Designing an antibody around a loop phenylalanine of yeast phospholipase C

A phenylalanine sits in a loop of the target, with a leucine next to it and a tryptophan and several acidic residues nearby. The target is the PI-PLC X-box domain of 1-phosphatidylinositol 4,5-bisphosphate phosphodiesterase 1 from Saccharomyces cerevisiae, and the binder is an antibody Fv. None of these antibodies has been made or assayed, so every structure and binding effect is a prediction.

The target sequence is: YSKPLNHYFIASSHNTYLLGKQIAETPSVEGYIQVLQQGCRCVEIDIWDGENGPVVCHGFLTSAIPLKTVIRVIKKYAFITSPYPLIISLEINCNKDNQKLASLIMREVLAEQLYFVGTRTDKLPSPRELKHKILLKSK

The starting antibody is: VH: EVQLVQSGAEVKKPGASVKVSCKASGYTSDSDSIHWVRQAPGQGLEWIGGIIQEYGATIYRRKFQGRVTMTADTSTSTVYMELSSLRSEDTAVYYCARQKDYRFDYWGQGTLVTVSS VL: DVQVTQSPSSLSASVGDRVTITCRSSQSPLEVNGKNHLSWYLHKPGKAPQLLIYEASNRFSGVPDRFSGSGSGTDFTLTISSLQPEDFATYYCMQPSKTSATFGQGTKVEIK

Here is the predicted structure of the unmutated complex.
């Protein structure tokens, strides 16, 4: 039930498979909404420690947003303009406890949309086979 | 009219801790970051770390990781920096500064911390 | 980690002189919004640092127009067109990154 995030990470060699989409990092909730509405298929999230759990920080402390809030927005807007997979590119800068909380948030909010890589081979399915799936990538 | 007012000078012995406060007034956003920068005698400015008050998100310079803790009390618009395991090299004037975008636009008056036996 | 080097470390000048200070960074401070997030500060002993220039070339509120900033890539310059008595101080450039803020080592401007 508490599977670590690395069971969901696609291999870094698969970056070229999906890199045809614009990668976006934004400073706000509204920024994530806008790029997803424009059809972006990869978003960047930098996870840091916050007082009450993991947060997403943008720029040099220019903003901080609870991770759960960002993930809920991504889920809501991930497939409004495209059924094809969305990649979340993660940079993990938080402690072990917040990494566990981040894993729980990702699994609970994204639920069945989160692509599980755990027992699969190094080959990703085609984009068509991954419709409505959200993929995690480590930076 | 933005003001950052810091607590007064401190004299500490090696091995002790110091906690410096920085109270903000003249603006209302708890989403603004407050940073701490010090200057030891004869040295340049050295960034220590920063905190966003709203969610207590912090970034510390690696040199201070494990010795520095920054906290915020949003009800009083006050940020605190605590530095532990003090050494003589920690003798410095400590400044808090408000971050606007990617710059430090307003600074506190400074707090002298002296570490001596 | 970003490395930031100022040149010179110190200089002597007279009132009325044109002063030029350079800041060289190991990484461009250019952000996706097209702005170079490099800032310049003035610091006098016993006083708080003061912001002079932000985004490489923008003067902060109340800063006299004798102060100007320029540069691109990794090389940036602060210019004081006609040095005044109140300008004798130490000057710092600063560059943020995602994980840190890096000040240059400082340039002390002294009276000749």
């Amino acid at each position: 039930y508490s599977k670590p995030l690395n069971h969901y990470f696609i291999a870094s060699s698969h970056n070229t498979y999906l890199l045809g989409k614009q990668i976006a990092e934004t400073p706000s909730v509204e920024g994530y909404i806008q790029v997803l509405q424009q059809g972006c298929r990869c978003v960047e999230i930098d996870i840091w420690d916050g007082e009450n759990g993991p947060v997403v920080c943008h720029g040099f402390l220019t903003s901080a947003i609870p991770l759960k809030t960002v993930i809920r927005v991504i889920k809501k807007y991930a497939f409004i303009t495209s059924p094809y997979p969305l990649i979340i590119s993660l940079e993990i800068n938080c402690n072990k406890d917040n990494q566990k909380l981040a894993s729980l948030i990702m699994r609970e909010v994204l639920a069945e949309q989160l692509y599980f890589v755990g027992t699969r081979t190094d080959k990703l399915p085609s984009p068509r086979e991954l419709k409505h799936k959200i993929l995690l990538k480590s930076k | 009219e933005v003001q950052l007012v810091q607590s007064g000078a401190e004299v500490k012995k090696p091995g002790a801790s110091v906690k410096v406060s920085c109270k903000a007034s003249g603006y209302t956003s708890d989403s603004d970051s407050i940073h701490w920068v010090r200057q030891a005698p004869g040295q340049g400015l050295e960034w220590i770390g920063g905190i966003i008050q709203e969610y207590g998100a912090t970034i510390y310079r690696r040199k201070f990781q494990g010795r520095v803790t920054m906290t915020a009390d949003t009800s009083t618009s006050t940020v605190y920096m605590e530095l532990s395991s003090l050494r003589s090299e920690d003798t410095a004037v400590y400044y808090c500064a408000r971050q606007k975008d990617y710059r430090f636009d307003y600074w506190g008056q400074g707090t002298l911390v002296t570490v001596s036996s | 980690d970003v490395q930031v080097t100022q040149s010179p470390s110190s200089l002597s000048a007279s009132v009325g002189d044109r002063v030029t200070i350079t800041c060289r960074s190991s990484q461009s401070p250019l952000e996706v919004n097209g702005k170079n997030h490099l800032s310049w500060y003035l610091h006098k002993p016993g006083k708080a640092p003061q912001l002079l220039i932000y985004e490489a070339s923008n003067r902060f509120s109340g800063v006299p127009d004798r102060f100007s900033g320029s540069g691109s890539g990794t090389d940036f310059t602060l210019t004081i067109s006609s040095l005044q008595p109140e300008d004798f101080a130490t000057y710092y450039c600063m560059q943020p990154s995602k994980t840190s803020a890096t000040f240059g080592q400082g340039t002390k401007v002294e009276i000749k």

Heavy-chain residues carry the prefix H:, light-chain residues carry L:, and target residues have no prefix. Numbering runs sequentially along each chain and follows no antibody scheme.

The phenylalanine is F60. At the start it is surrounded by H:H35, H:W47, H:Q99, H:Y102, H:F104, L:P96 and L:A101. H:Q99 also hydrogen-bonds to its backbone, and H:S33 does the same for L61. CDR-H2 lies across W48, L61, S63, A64 and P66, while L:K98 forms a salt bridge with D46. Each variant is built from, and compared with, the best design so far, called the incumbent.

The first variant combines H:H35→V, H:G56→N and L:A101→W, and is predicted to be harmless but no help. In CDR-H2, the asparagine gains a hydrogen bond to E51, which the glycine only grazes. However, the valine gives up the histidine's contact with F60, the tryptophan merely brushes that ring, and H:S33 loses its bond to L61. Gains at the edge may offset losses at the centre. The starting design stays.

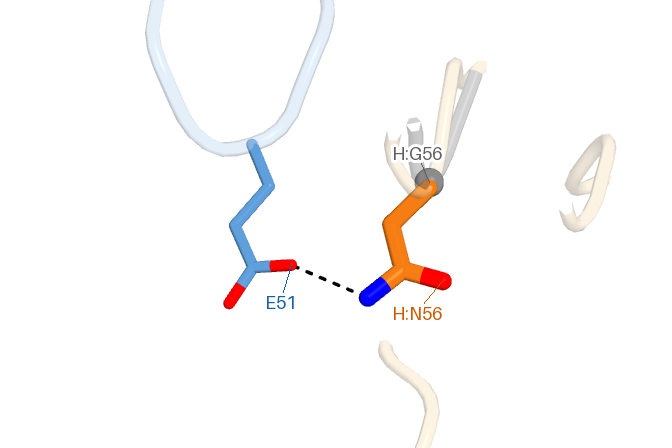
H:G56→N beside E51, with the old side chain in gray, the new one in orange and the target in blue. The close-ups each come from a single predicted structure, whose polar contacts are dashed; the text goes by what most predictions agree on, which may be fewer bonds.

Next come H:H35→W, H:F104→M and L:S97→Y, which the calculation strongly disfavors. The original residues, from CDR-H1, CDR-H3 and CDR-L3, all border F60, the serine only lightly. The variant cannot be placed reliably on the target, so its contacts are unknown. Two larger rings could crowd the pocket, but no single substitution can be blamed.

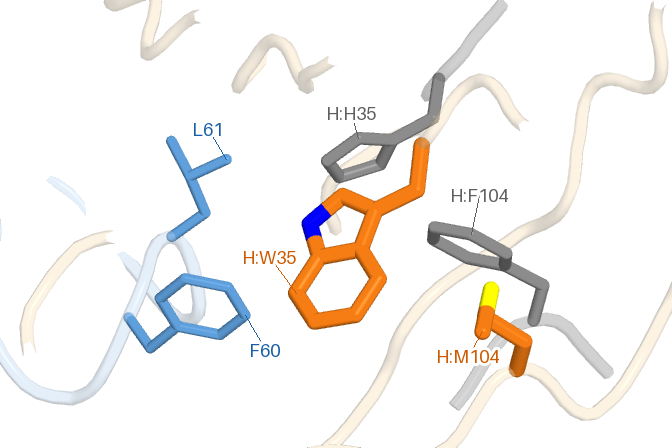
H:H35→W and H:F104→M, shown with F60 and L61.

With H:I52→L, H:A57→Y and L:P96→A, the antibody is far less likely to bind, by the model. In the incumbent, H:I52 rests against L61, S63 and A64, L:P96 meets F60, and little H:A57 skims a patch that includes V55, C57 and L61. Again no dependable binding geometry emerges. Tyrosine may be too large for that patch, or alanine too small to support F60.

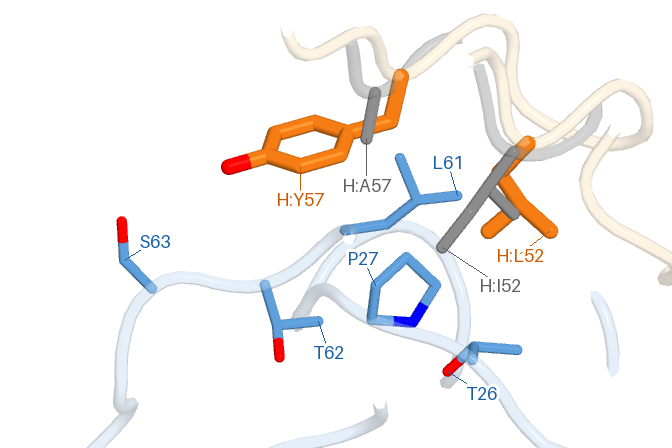
H:A57→Y and H:I52→L near T26, P27, L61, T62 and S63, with the old binder superimposed on the new pose.

A related set, H:I52→L, H:Y55→F and L:P96→V, outperforms the incumbent in silico. The leucine keeps S63 and A64 but slips off L61. The phenylalanine covers A64 and P66 as the tyrosine does and retains the main-chain hydrogen bond with E51, while valine replaces proline against F60. Such similar contacts do not explain the gain, though they suggest that H:L52 alone is not what sinks the previous variant. All three substitutions are carried forward.

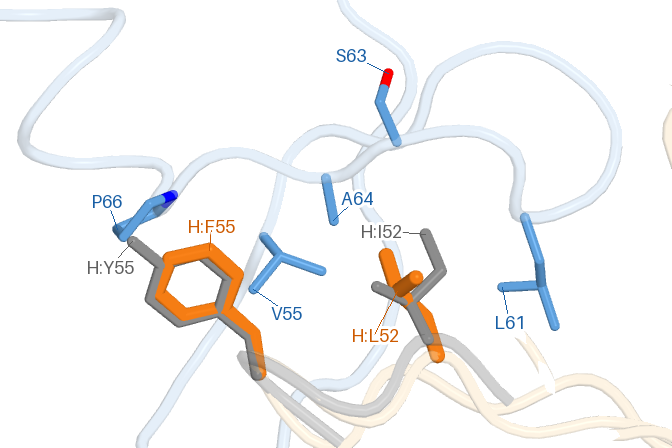
H:Y55→F and H:I52→L alongside V55, L61, S63, A64 and P66.

Pairing H:S33→L with the reversion H:F55→Y is predicted to be very harmful. The model finds no trustworthy placement for this variant. Since tyrosine sits comfortably against A64 and P66 in the starting design, suspicion falls on the CDR-H1 change. Leucine is bulkier than serine and has no hydroxyl to offer the L61 backbone.

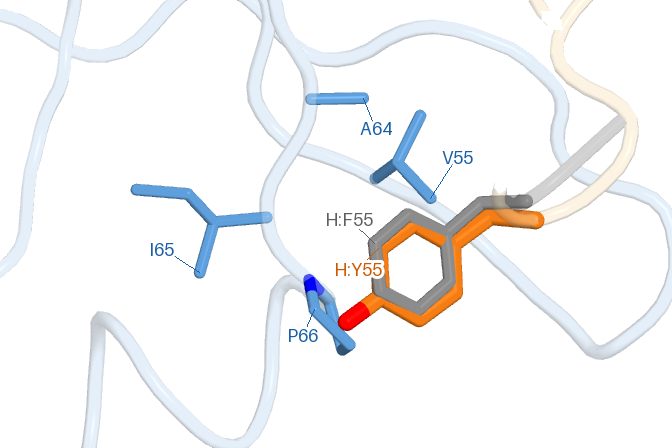
H:F55→Y with V55, A64, I65 and P66.

The variant carrying H:A57→L, H:T58→H and H:Y102→T performs about as well as the incumbent in silico and is not kept. Leucine turns the alanine's glancing contacts into packing against W48, C57 and L61. Meanwhile, histidine loses the light touch that H:T58 has on the target, and the shortened CDR-H3 residue no longer reaches F60 or T62. Better filling under CDR-H2 may be compensating for a poorer enclosure of F60.

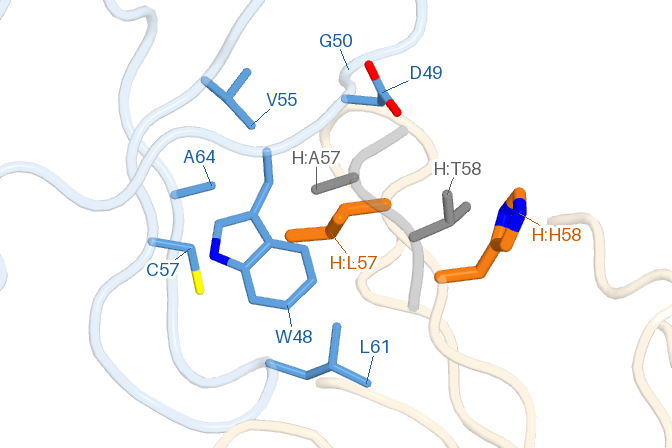
H:A57→L and H:T58→H among W48, D49, V55, C57 and L61.

The calculation favors the following pair, H:F55→Y and H:A57→V. Valine packs against L61, which alanine scarcely reaches. The tyrosine preserves the ring's existing contacts and adds V55, although H:Q99 and H:F104 ease away from F60. A modestly larger hydrophobic side chain plausibly suits the nonpolar surface of L61, but the two effects are not separated. This becomes the incumbent.

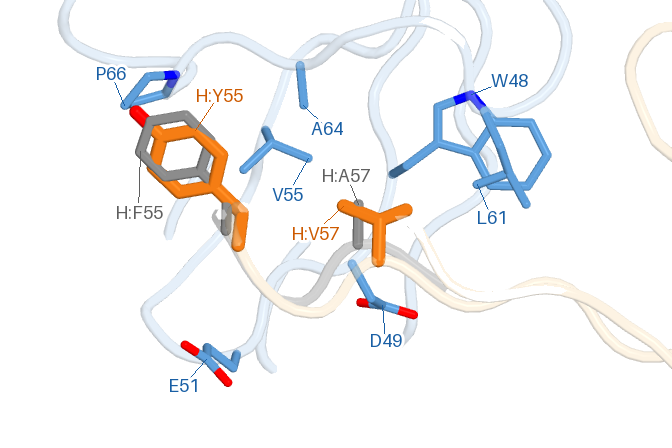
H:F55→Y and H:A57→V facing W48, E51, V55, L61, A64 and P66.

Introducing H:Q53→M, H:Y55→F and H:K100→Y leaves predicted binding essentially unchanged. Neither H:53 in CDR-H2 nor H:100 in CDR-H3 holds a lasting contact before or after. The ring at H:55 keeps its partners without the hydroxyl, as expected when the bond to E51 runs between backbones. H:L52 loses a contact with L61 that it has in the incumbent, and nothing is carried forward.

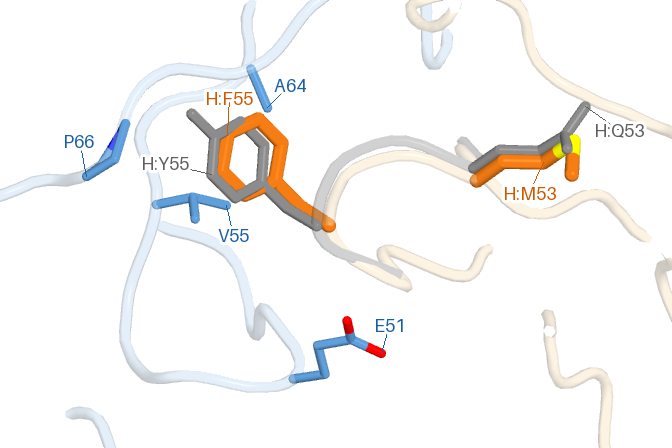
H:Y55→F and H:Q53→M, drawn with E51, V55, A64 and P66.

When H:Y55→F comes with L:H37→Q instead, the calculation again has no preference. The CDR-L1 position stays clear of the target, and the ring still lies over V55, A64 and P66. Elsewhere, H:Q99 and H:F104 close on F60, while H:L52 parts from L61 and H:I59 from W48. This looks like an even exchange, and the incumbent holds.

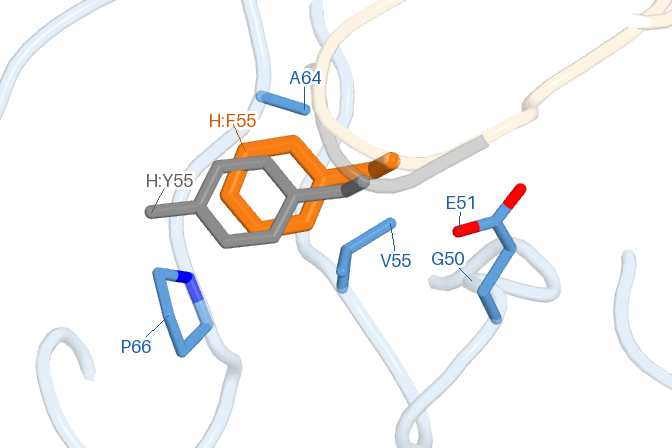
H:Y55→F near G50, E51, V55, A64 and P66.

Two light-chain substitutions, L:V32→S and L:S97→D, are predicted to be harmless, without improving on the incumbent. In CDR-L1, serine keeps the valine's contact with E25 and adds a hydrogen bond, a natural pairing of hydroxyl and carboxylate. Aspartate at L:97 only skims F60, like the serine it replaces. The new bond may gain little because water can already satisfy E25. Neither change is kept.

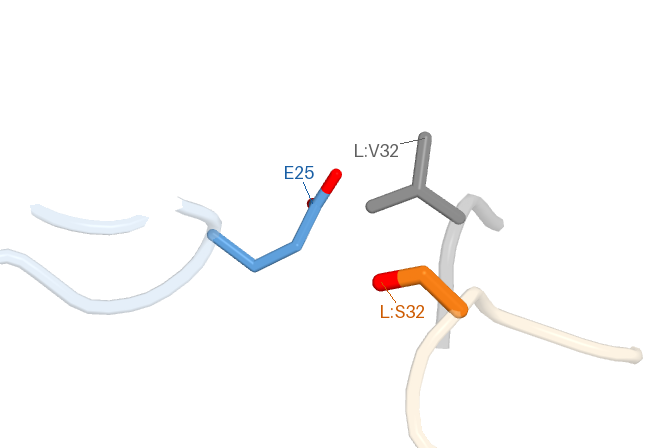
L:V32→S next to E25.

An antibody with H:H35→Y, H:Y55→F and L:V32→H is about as likely to bind as the incumbent, by the model. H:Y35 retains F60, hydrogen-bonds to its backbone and reaches L61, so a larger ring can fit here. Contacts at H:55 are unchanged, but L:H32 hardly meets E25, and L:K98 trades a salt bridge with E91 for one with E44. The richer contact at H:35 brings no net advantage in this company, and the variant is set aside.

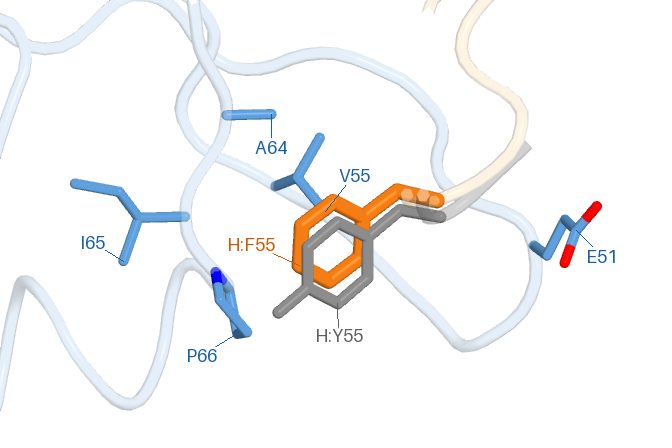
H:Y55→F beside E51, V55, A64, I65 and P66.

Together, H:S31→D, H:V57→A and H:K100→Y underperform by a wide margin in silico. Alanine surrenders the valine's packing on L61, and the CDR-H1 aspartate loses the serine's faint contact with T62. H:Y100 remains off the target and has already appeared in a neutral variant, making the other two likelier causes. Renewed packing of H:Q99 and H:F104 on F60 does not rescue the design.

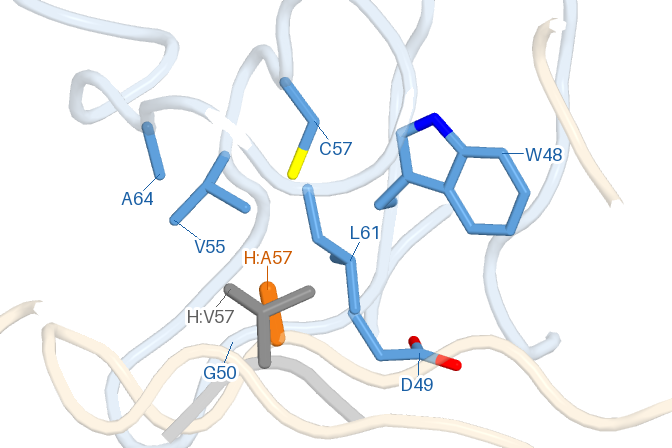
H:V57→A amid D49, G50, V55, C57 and L61.

The pair H:I59→D and L:S97→F comes out level in the calculation and is not adopted. The CDR-H2 aspartate still lies against W48 and L61 but lacks the isoleucine's contact with F60, and L:F97 finds no stable partner. L:K98 loses its salt bridges to D46 and E91, while H:Y102 gains hydrogen bonds to the backbones of A24 and E25. Those bonds may mask the cost of placing a charge on a hydrophobic surface.

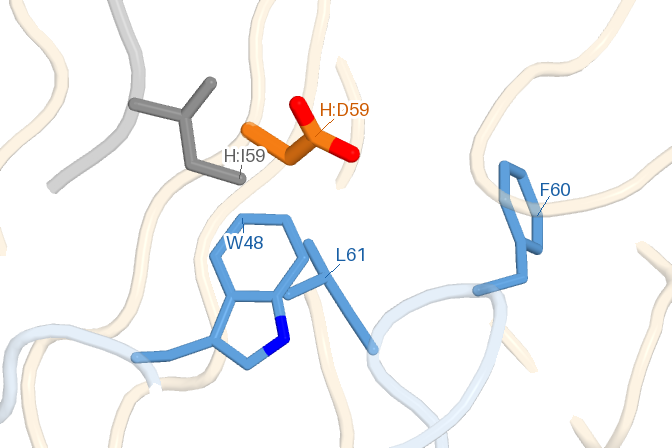
H:I59→D with W48, F60 and L61.

Combining H:Y55→F, L:F60→A and L:S97→D is predicted to be helpful. H:F55 keeps the tyrosine's contacts, and L:D97 stays at the fringe of the target's F60. The antibody's own L:F60, in CDR-L2, does not engage the target, nor does its replacement. H:Q99 and H:F104 regain their packing on F60, but that also happens in variants that fail to improve, so the contacts leave this gain unexplained. All three substitutions enter the incumbent.

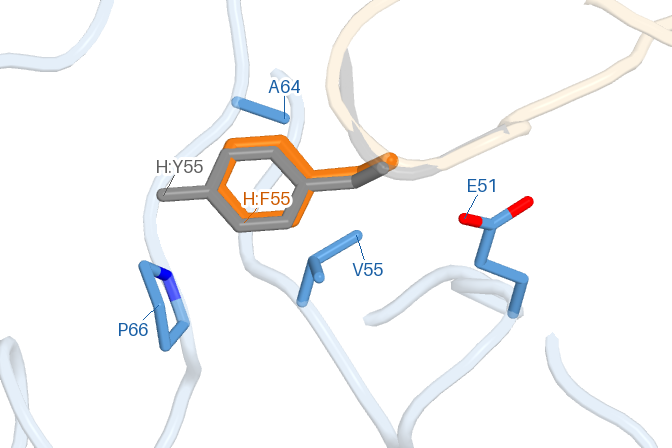
H:Y55→F against E51, V55, A64 and P66.

Adding H:S31→D and L:P29→T makes binding less likely, by the model. The aspartate brushes L61, T62 and S63, where the serine now has no consistent contact, and the CDR-L1 position is off the interface either way. Both variants containing H:D31 underperform, which suggests that the charge is unwelcome, although it is never tried alone and its contacts show no clear cause. The incumbent stands.

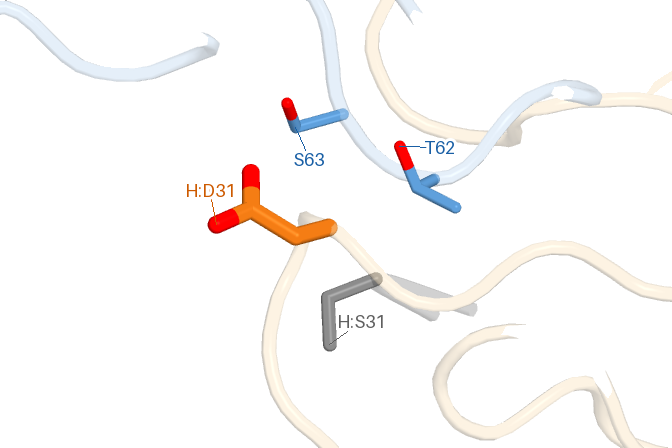
H:S31→D close to T62 and S63.

The best design overall therefore carries H:I52→L, H:Y55→F, H:A57→V, L:F60→A, L:P96→V and L:S97→D. It far outperforms the starting antibody in silico, with moderate confidence in its predicted interface.

Its sequence is: VH: EVQLVQSGAEVKKPGASVKVSCKASGYTSDSDSIHWVRQAPGQGLEWIGGILQEFGVTIYRRKFQGRVTMTADTSTSTVYMELSSLRSEDTAVYYCARQKDYRFDYWGQGTLVTVSS VL: DVQVTQSPSSLSASVGDRVTITCRSSQSPLEVNGKNHLSWYLHKPGKAPQLLIYEASNRASGVPDRFSGSGSGTDFTLTISSLQPEDFATYYCMQVDKTSATFGQGTKVEIK

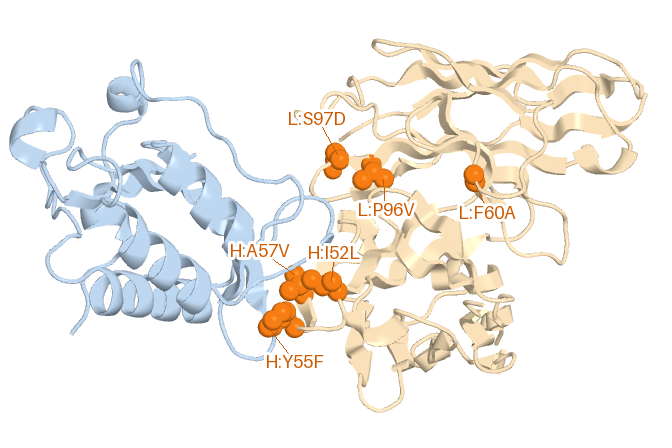
The whole final complex, with the target in pale blue, the antibody in pale orange and the side chains that differ from the start as orange spheres.

The predictions favor a binder that encloses F60 in a largely aromatic and aliphatic pocket, here built from H:H35, H:W47, H:Y102, H:F104, L:V96 and L:A101. Polar side chains at H:S33 and H:Q99 hold the loop's backbone. Beside the pocket, they favor a hydrophobic CDR-H2, with leucine at H:52, valine at H:57 against L61, and either phenylalanine or tyrosine at H:55 over V55, A64 and P66. H:I59 and L:T99 cover W48, and L:K98 pairs with D46 and E91, although these outer contacts appear exchangeable.

The changes to avoid, judging from disfavored combinations, are leucine at H:33, aspartate at H:31, tyrosine or a return to alanine at H:57, and several large rings added around F60 at once. An extra hydrogen bond at the rim is not enough to improve predicted binding in these variants. The favored designs keep the central loop enclosed and adjust the side chains around it in small steps.